# Mutational analysis of a nanobody designed against guanine deaminase

The target was a guanine deaminase from Alphaproteobacteria, an enzyme that converts guanine to xanthine. Its binding site combined a loop near the N terminus with neighboring strands and loops.

Target sequence: MQIGRRGLLLATAAALSAHTTPSAAFSQKVVTRSADTLTDEERQHHERYMQMAIDLIDGGPPFGAVIVDHESGEVMCKGRNRGSSNRIYHGEMDAMINCGDEHPQLDWSRLTLYTTGEPCPMCMSAIIWNRIPRVVYATSIRKLTNIGLNQINLDTSTVAGAASFYSGEIISGILKDSTDKMFEDWMASR

Starting nanobody sequence: QVQLQESGGGLVQAGGSLRLSCAASGRTSSIQIMGWFRQAPGKEREFVAAIIVAFGTTNYADSVKGRFTISRDNAKNTVYLQMNSLKPEDTAVYYCAAEAWGDFEPNEVYWGQGTQVTVSS

Folding the sequences together gives this model.
């Protein structure tokens, strides 16, 4: 191919091989955003579903989750902390198990998981294995730790970034002022 | 199982604009992320921009932020790179890339054949 300043263009047929490679191409496949950076329309959209997760809380620890199909806008499944029966049943785990049970043909690639607390490493690992492409949370792990809840102090984004096969979006802080207060009040009442 | 075809490259004066396209065909339903890389002569291939397919979330290299915009037409399985305020330093072969997930195997990475972008001073 020859390129001149007179604007003569030659289409190059010189191909570098267009082949699959065994290694990942993209090094940053997890995008993080905070509520403060969203448009009003985006934030209100996410707040609607986060409120539904909040509304599931009924006097126990204030962990609630809903999983929404982006195409239809429908809440596909719901979860809350059921740690009294099995300590791994965090709200997110409960919601994902219910999704699998209630919707055996679910297309997980279109889902958003809304949760009142930032997913712990266990829950984020389950989200990753289910390939749920978007997670929206309210109260952060750091906030939960600061008010005295037991947490594995490892950020959701760090867990997601460790999974070489996962691509997704994590949105923090949706309705966090409401959920921060709920966690504070719950801890104070213990 | 996925083929990527770039188009839209060419010669442009500094300060000008170009729009690159990348059409994906084949088993496109498992693609999670698509994007653009570039390679100038004598340099290593470098990341330019990416779009996460499910919700259209974008990410950019610092060197192109504010000048380049990646977007996707879901109906056509096509990704675009709008390149504005082009500089001679942007001269490179631009490659489209996609990663597709599998059940038990590592993700498959697909590359296009590349399209030349030349920015003259």
């Amino acid at each position: 191919m020859q390129i001149g300043r007179r604007g003569l263009l030659l289409a190059t047929a010189a191909a570098l091989s267009a082949h699959t490679t065994p290694s990942a191409a993209f090094s940053q496949k997890v995008v993080t955003r905070s509520a403060d950076t969203l448009t009003d329309e985006e934030r209100q959209h996410h707040e609607r579903y986060m409120q539904m997760a909040i509304d599931l809380i009924d006097g126990g620890p204030p962990f609630g989750a809903v999983i929404v199909d982006h195409e239809s806008g429908e809440v596909m499944c719901k979860g809350r902390n059921r740690g009294s029966s099995n300590r791994i049943y965090h709200g997110e785990m409960d919601a994902m198990i219910n999704c699998g049970d209630e919707h055996p043909q679910l297309d997980w690639s279109r889902l958003t998981l809304y949760t009142t607390g930032e997913p712990c490493p266990m829950c984020m690992s389950a989200i990753i294995w289910n390939r749920i492409p978007r997670v929206v949370y309210a109260t952060s792990i750091r906030k939960l730790t600061n008010i005295g809840l037991n947490q594995i102090n490892l950020d959701t984004s760090t867990v997601a970034g460790a999974a070489s096969f996962y691509s997704g979006e994590i949105i923090s802080g949706i309705l966090k002022d409401s959920t921060d207060k709920m966690f504070e009040d719950w801890m104070a009442s213990r | 199982q996925v083929q990527l075809q770039e188009s839209g490259g060419g010669l442009v004066q500094a300060g000008g604009s170009l729009r690159l396209s990348c059409a994906a065909s084949g088993r496109t339903s498992s693609i999670q992320i698509m994007g653009w890389f570039r390679q100038a002569p004598g340099k290593e291939r470098e990341f330019v921009a990416a779009i996460i397919v499910a919700f259209g979330t974008t990410n950019y290299a610092d060197s192109v932020k504010g000048r380049f915009t990646i977007s996707r037409d879901n109906a056509k399985n096509t990704v675009y790179l709008q390149m504005n305020s082009l500089k001679p330093e942007d001269t490179a072969v631009y490659y489209c890339a996609a990663e597709a997930w599998g059940d038990f195997e590592p993700n498959e990475v697909y590359w296009g054949q590349g399209t030349q972008v030349t920015v003259s001073s």

Residues are numbered sequentially along each chain, without an antibody numbering scheme. On the target, the site included loop residues T21 to F26, Q28, K29, H70, R131, P133, F165 and S167, and strand residues V31, L111, R134, G168 and E169. All structures and binding outcomes described here were computed, not measured. Each trial was built on, and compared with, the best design so far, initially the starting nanobody.

## Trial 1. A97V

Predicted binding was essentially unchanged by A97V in CDR3. Valine lay against target F26 as alanine had, although binder W111 lost contact with target A25. The slightly larger side chain appeared to be tolerated, but it was not kept.

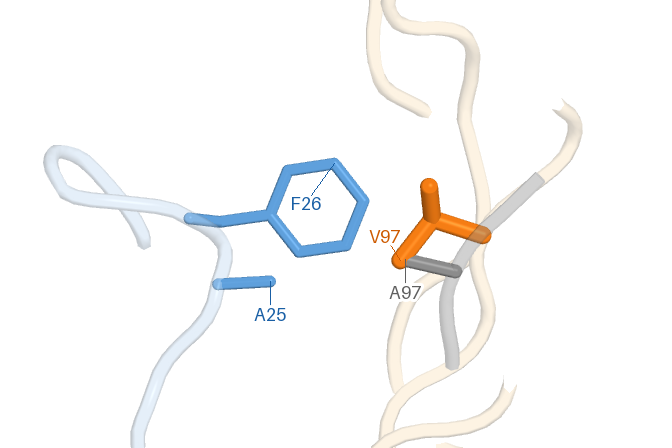
A97V near target A25 and F26, with the old side chain in gray, the new one in orange and target residues in blue. These views use one predicted model apiece and draw its polar contacts as dashes; the description keeps to bonds found in a majority of the models.

## Trial 2. E99V

The CDR3 mutation E99V was strongly disfavored by the calculation. Glutamate had touched target A24 and F26, hydrogen-bonded to the backbone of A25 and F26, and formed a salt bridge with K29. The variant could not be placed reliably, plausibly because valine lacks the reach, charge and polarity for these interactions.

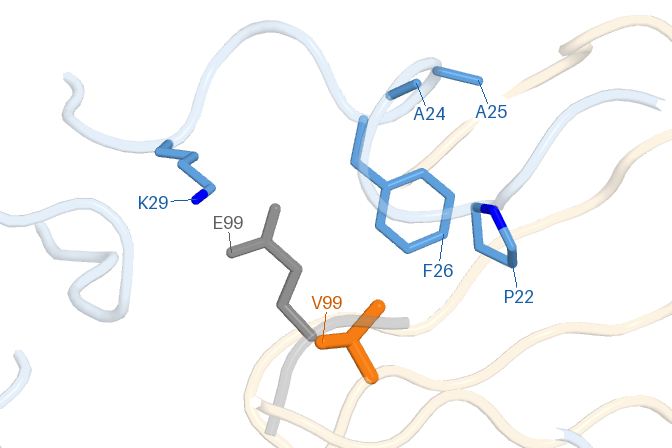
E99V with target A24, A25, F26 and K29.

## Trial 3. A54G

With A54G in CDR2, predicted binding was weaker. Alanine had rested against target P133, whereas glycine only grazed H70. Binder Q32 also lost its contacts with target S167, and binder E99 its hydrogen bond to the target F26 backbone. Removing the methyl group may have cost nonpolar contact and loosened the loop.

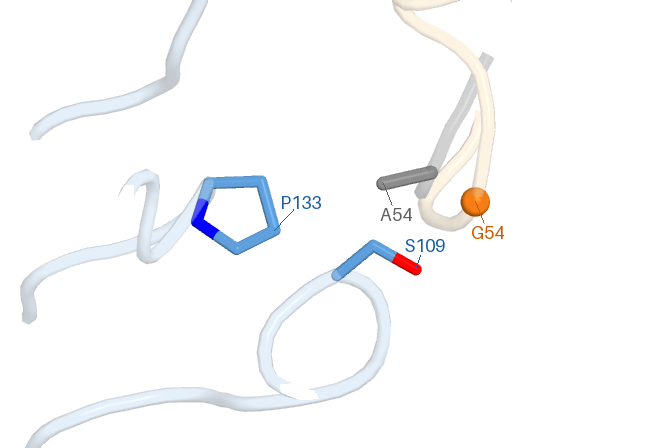
A54G with target S109 and P133.

## Trial 4. V109T

V109T in CDR3 left predicted binding about the same and was not retained. Valine had contacted target A24 and A25, while the more polar threonine only brushed A25. Binder F47 lost contact with target F26, and binder E99 lost its hydrogen bonds to the target backbone. The contacts did not explain why these losses were tolerated.

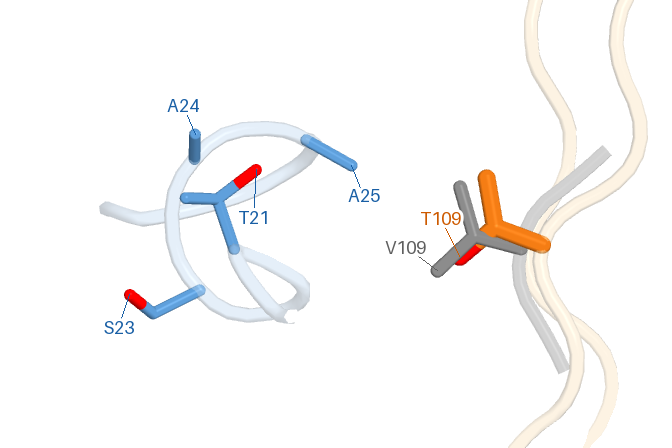
V109T with target T21, S23, A24 and A25.

## Trial 5. I52Y

The CDR2 mutation I52Y was expected to reduce affinity. Isoleucine had sat against target V31 and G168. Tyrosine kept V31 but left G168, contacting Q28 and K29 and hydrogen-bonding to the Q28 backbone.

Binder W101 gained contact with target S109, but binder I33 and T57 no longer rested against target K29 and E169, respectively, and binder E99 lost its bond to the target A25 backbone. The ring was probably too bulky to fit without disturbing its neighbors.

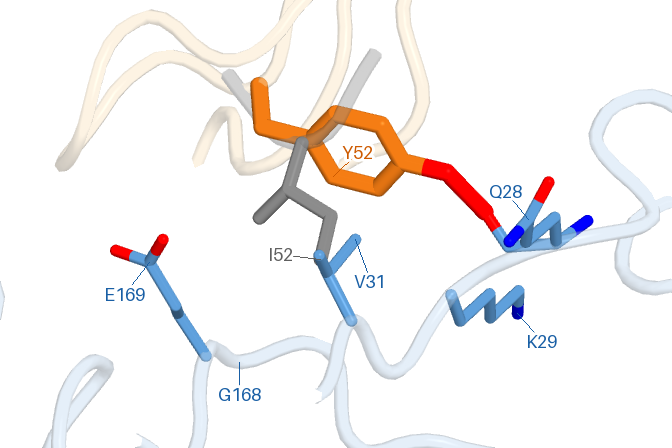
I52Y with target Q28, K29, V31 and G168.

## Trial 6. I52D and Y110F

Together, I52D in CDR2 and Y110F in CDR3 greatly reduced predicted binding. Binder I52 had contacted target V31 and G168, whereas binder Y110 had no persistent partner on the target. No dependable model of the new complex emerged. A charge beside nonpolar V31 was the likelier cause, although the mutations were not tested separately.

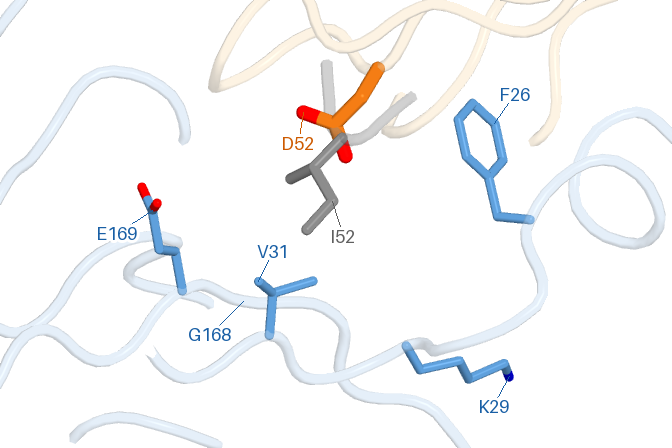
I52D with target K29, V31, G168 and E169.

## Trial 7. I52V

Predicted binding was much weaker with I52V in CDR2. Valine preserved the nonpolar, branched character of isoleucine, yet the nanobody's position on the target became uncertain. Valine is shorter by one carbon, which suggested that reaching target V31 and G168 required length as well as hydrophobicity.

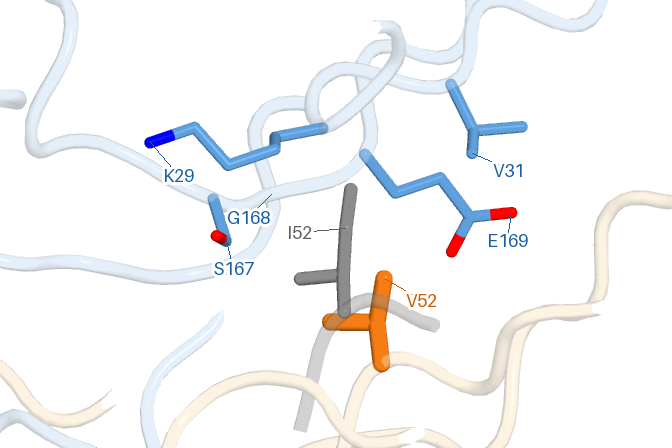
I52V with target K29, V31 and G168.

## Trial 8. E99F

E99F in CDR3 was expected to hurt binding severely. No well-defined complex was obtained, as with valine at this position. Phenylalanine offers ample surface but can neither pair with target K29 nor reproduce the hydrogen bonds to the A25 and F26 backbone. Both results pointed to a need for the carboxylate.

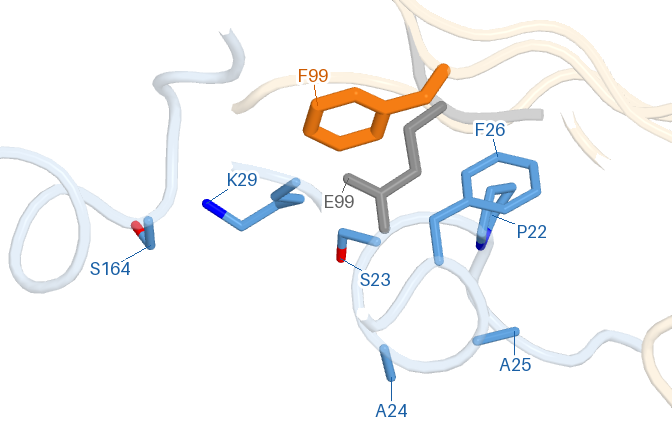
E99F with target A24, A25, F26 and K29.

## Trial 9. E108Q

The calculation was indifferent to E108Q in CDR3, and the mutation was not kept. Neither side chain made lasting contact with the target, so the charge here probably contributed little to the interface.

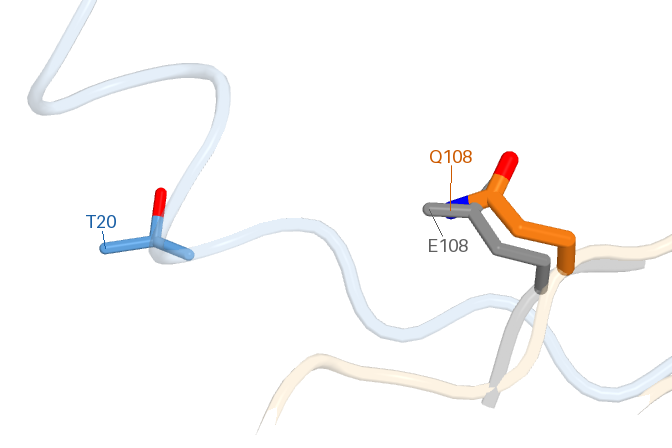
E108Q with target T20.

## Trial 10. I33E and F55D

The combination of I33E in CDR1 and F55D in CDR2 was heavily disfavored by the calculation. Binder I33 had lain against target F26 and K29, and binder F55 against target H70, P133 and R134. The variant had no reliable binding orientation. Nearby basic residues apparently did not compensate for replacing nonpolar surfaces with carboxylates, though neither mutation could be blamed individually.

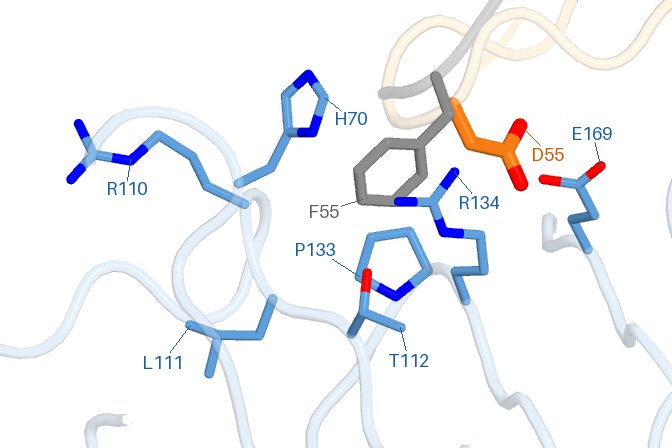
F55D, with the variant laid onto the earlier design's pose, beside target H70, P133 and R134.

## Trial 11. Q32D

Q32D in CDR1 made no appreciable difference to predicted binding and was set aside. Aspartate still touched target S167 but lost the hydrogen bond that glutamine had made to its backbone. That bond therefore seemed dispensable.

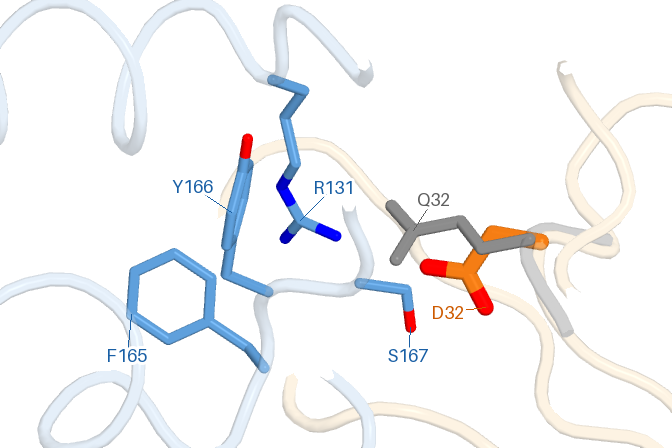
Q32D with target R131, F165 and S167.

## Trial 12. A97W

Predicted binding fell sharply with A97W in CDR3. Alanine had helped enclose target F26, along with binder I33, F37, F47 and A50, and the variant could not be positioned with any certainty. Because valine had been tolerated, the likely explanation was that the much larger tryptophan took space needed by F26.

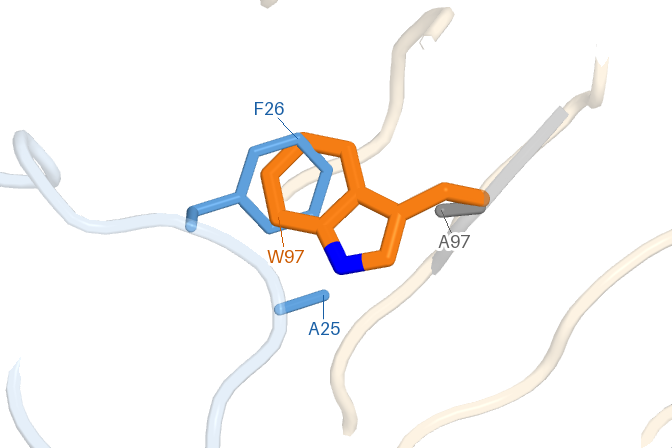
A97W, with the variant laid onto the earlier design's pose, beside target A25 and F26.

## Trial 13. I52L

The CDR2 mutation I52L was expected to enhance affinity, and the variant became the best design so far. Leucine contacted target V31 and G168 just as isoleucine had, while binder Q32 lost its contacts with target S167. These changes did not account for the gain. Leucine's different branching may simply have fitted the surface better at the same size.

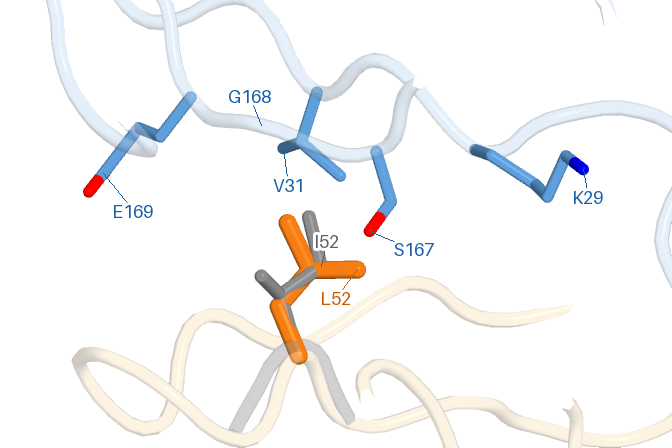
I52L with target V31, S167 and G168.

## Trial 14. L52Q

L52Q in CDR2 reduced predicted binding, so leucine stayed. Glutamine retained contact with target G168 and hydrogen-bonded to the backbone of K29 and G168, but gave up V31. Binder Q32 gained contact with target S167 and a bond to the F165 backbone, while binder E99 lost its bond to the target F26 backbone. The new hydrogen bonds apparently could not replace nonpolar contact with V31.

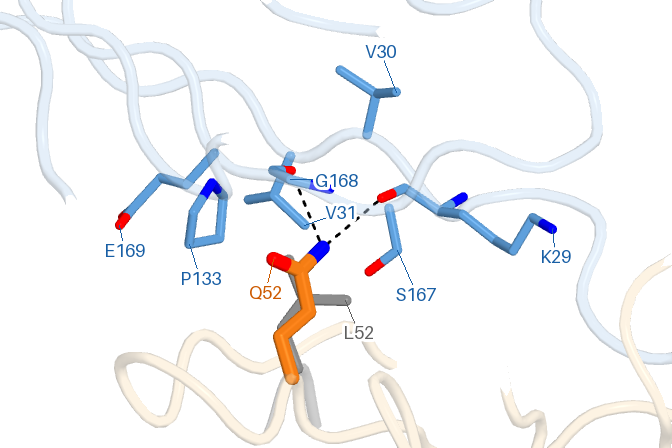
L52Q with target K29, V31 and G168.

## Trial 15. T57S and N59I

With T57S and N59I, both in CDR2, predicted binding was much stronger, and the pair was carried forward alongside I52L. Serine kept threonine's contact with target V31 and its hydrogen bond to E169, but no longer lay against E169. At binder position 59, asparagine had hydrogen-bonded to target Q28, whereas isoleucine rested against both Q28 and V31. Fuller nonpolar coverage of V31 was a plausible explanation, but the share due to each mutation was not established.

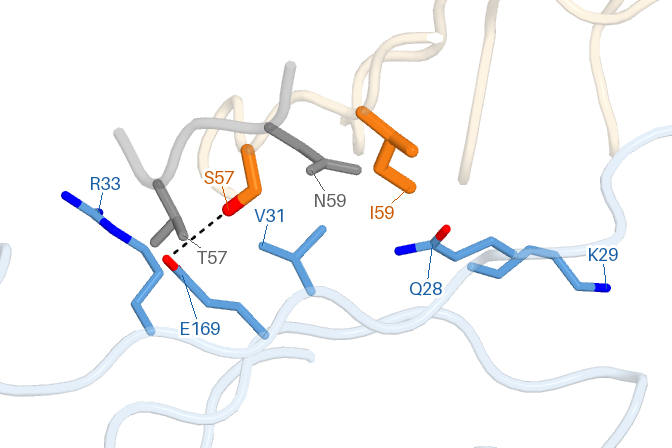
T57S and N59I with target Q28, V31 and E169.

## Trial 16. F55L

The calculation disfavored F55L in CDR2. Leucine touched the same target residues as phenylalanine, namely H70, P133 and R134, so no lost partner explained the result. A broad, flat ring may have covered this patch more closely than a branched chain could.

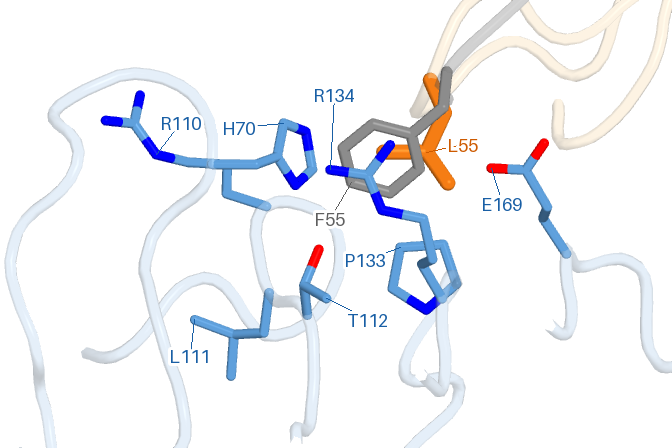
F55L with target H70, P133 and R134.

## Trial 17. Q32R and S57M

Q32R in CDR1 and S57M in CDR2 were jointly expected to reduce affinity substantially. In the best design so far, binder Q32 hydrogen-bonded to target S167 and the F165 backbone; arginine bonded instead to the backbone of R131 and S167. Methionine spread across target V31, R33 and E169 but lacked serine's hydrogen bond to E169, and binder L52 lost contact with target V31. Crowding around V31 may have contributed, although an effect of the arginine could not be excluded.

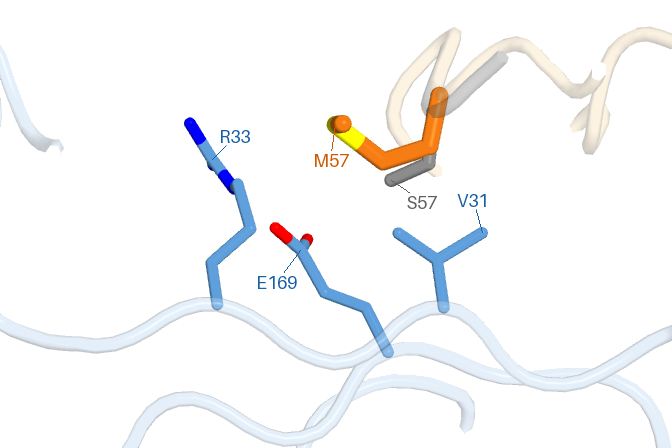
S57M with target V31, R33 and E169.

## Trial 18. W101D

Predicted binding was improved by W101D in CDR3, and the mutation was kept. Tryptophan had leaned against target R131. Aspartate preserved that contact and added a salt bridge, while binder Q32 lost its hydrogen bond to target S167. An opposite charge appeared to suit this arginine better than a large aromatic surface did.

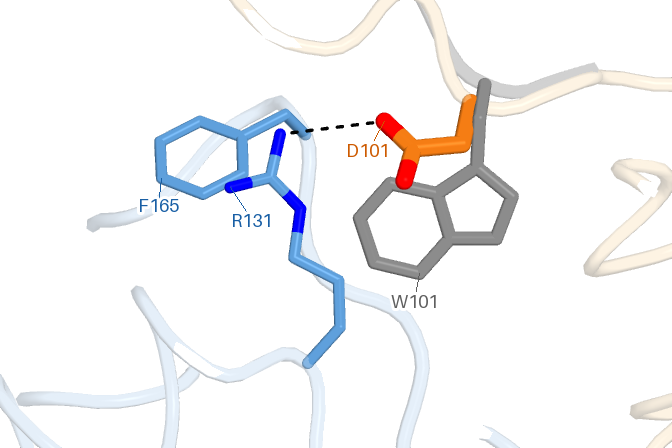
W101D with target R131 and F165.

## The final design and the preferences of the target

The best design overall carried I52L, T57S, N59I and W101D. Its predicted binding was far stronger than that of the starting nanobody, and its interface was modelled with confidence.

Final nanobody sequence: QVQLQESGGGLVQAGGSLRLSCAASGRTSSIQIMGWFRQAPGKEREFVAAILVAFGSTIYADSVKGRFTISRDNAKNTVYLQMNSLKPEDTAVYYCAAEADGDFEPNEVYWGQGTQVTVSS

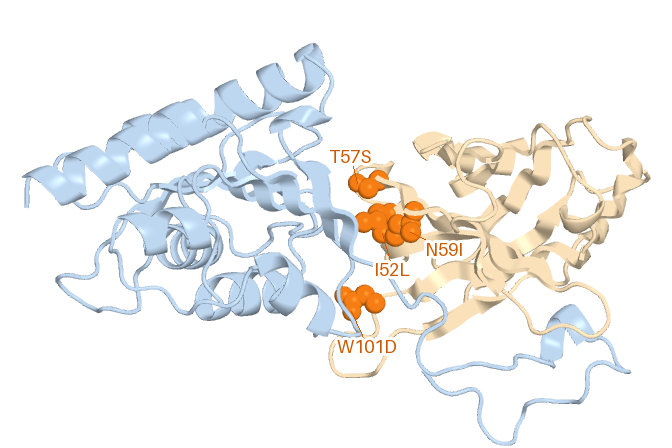
The whole final complex, with the target in pale blue, the binder in pale orange and side chains that differ from the start as orange spheres.

The predictions favored a binder that surrounded target F26 with nonpolar side chains, supplied by I33, F37, F47, A50 and a small residue at position 97. Around target V31, they favored leucine at binder position 52 and the pairing of a small hydroxyl side chain at 57 with isoleucine at 59. The patch around target P133 was best served by alanine at 54 and an aromatic ring at 55. Acidic residues were favored where they formed salt bridges, binder E99 with target K29 and binder D101 with target R131.

The calculations argued against nonpolar replacements at binder position 99, tryptophan at 97, glycine at 54, leucine at 55, and shorter, aromatic or polar side chains at 52. Acidic residues at 33 and 55, and arginine at 32 with methionine at 57, were also disfavored, though tested only as pairs. The modest single mutations Q32D, A97V, E108Q and V109T offered no predicted advantage.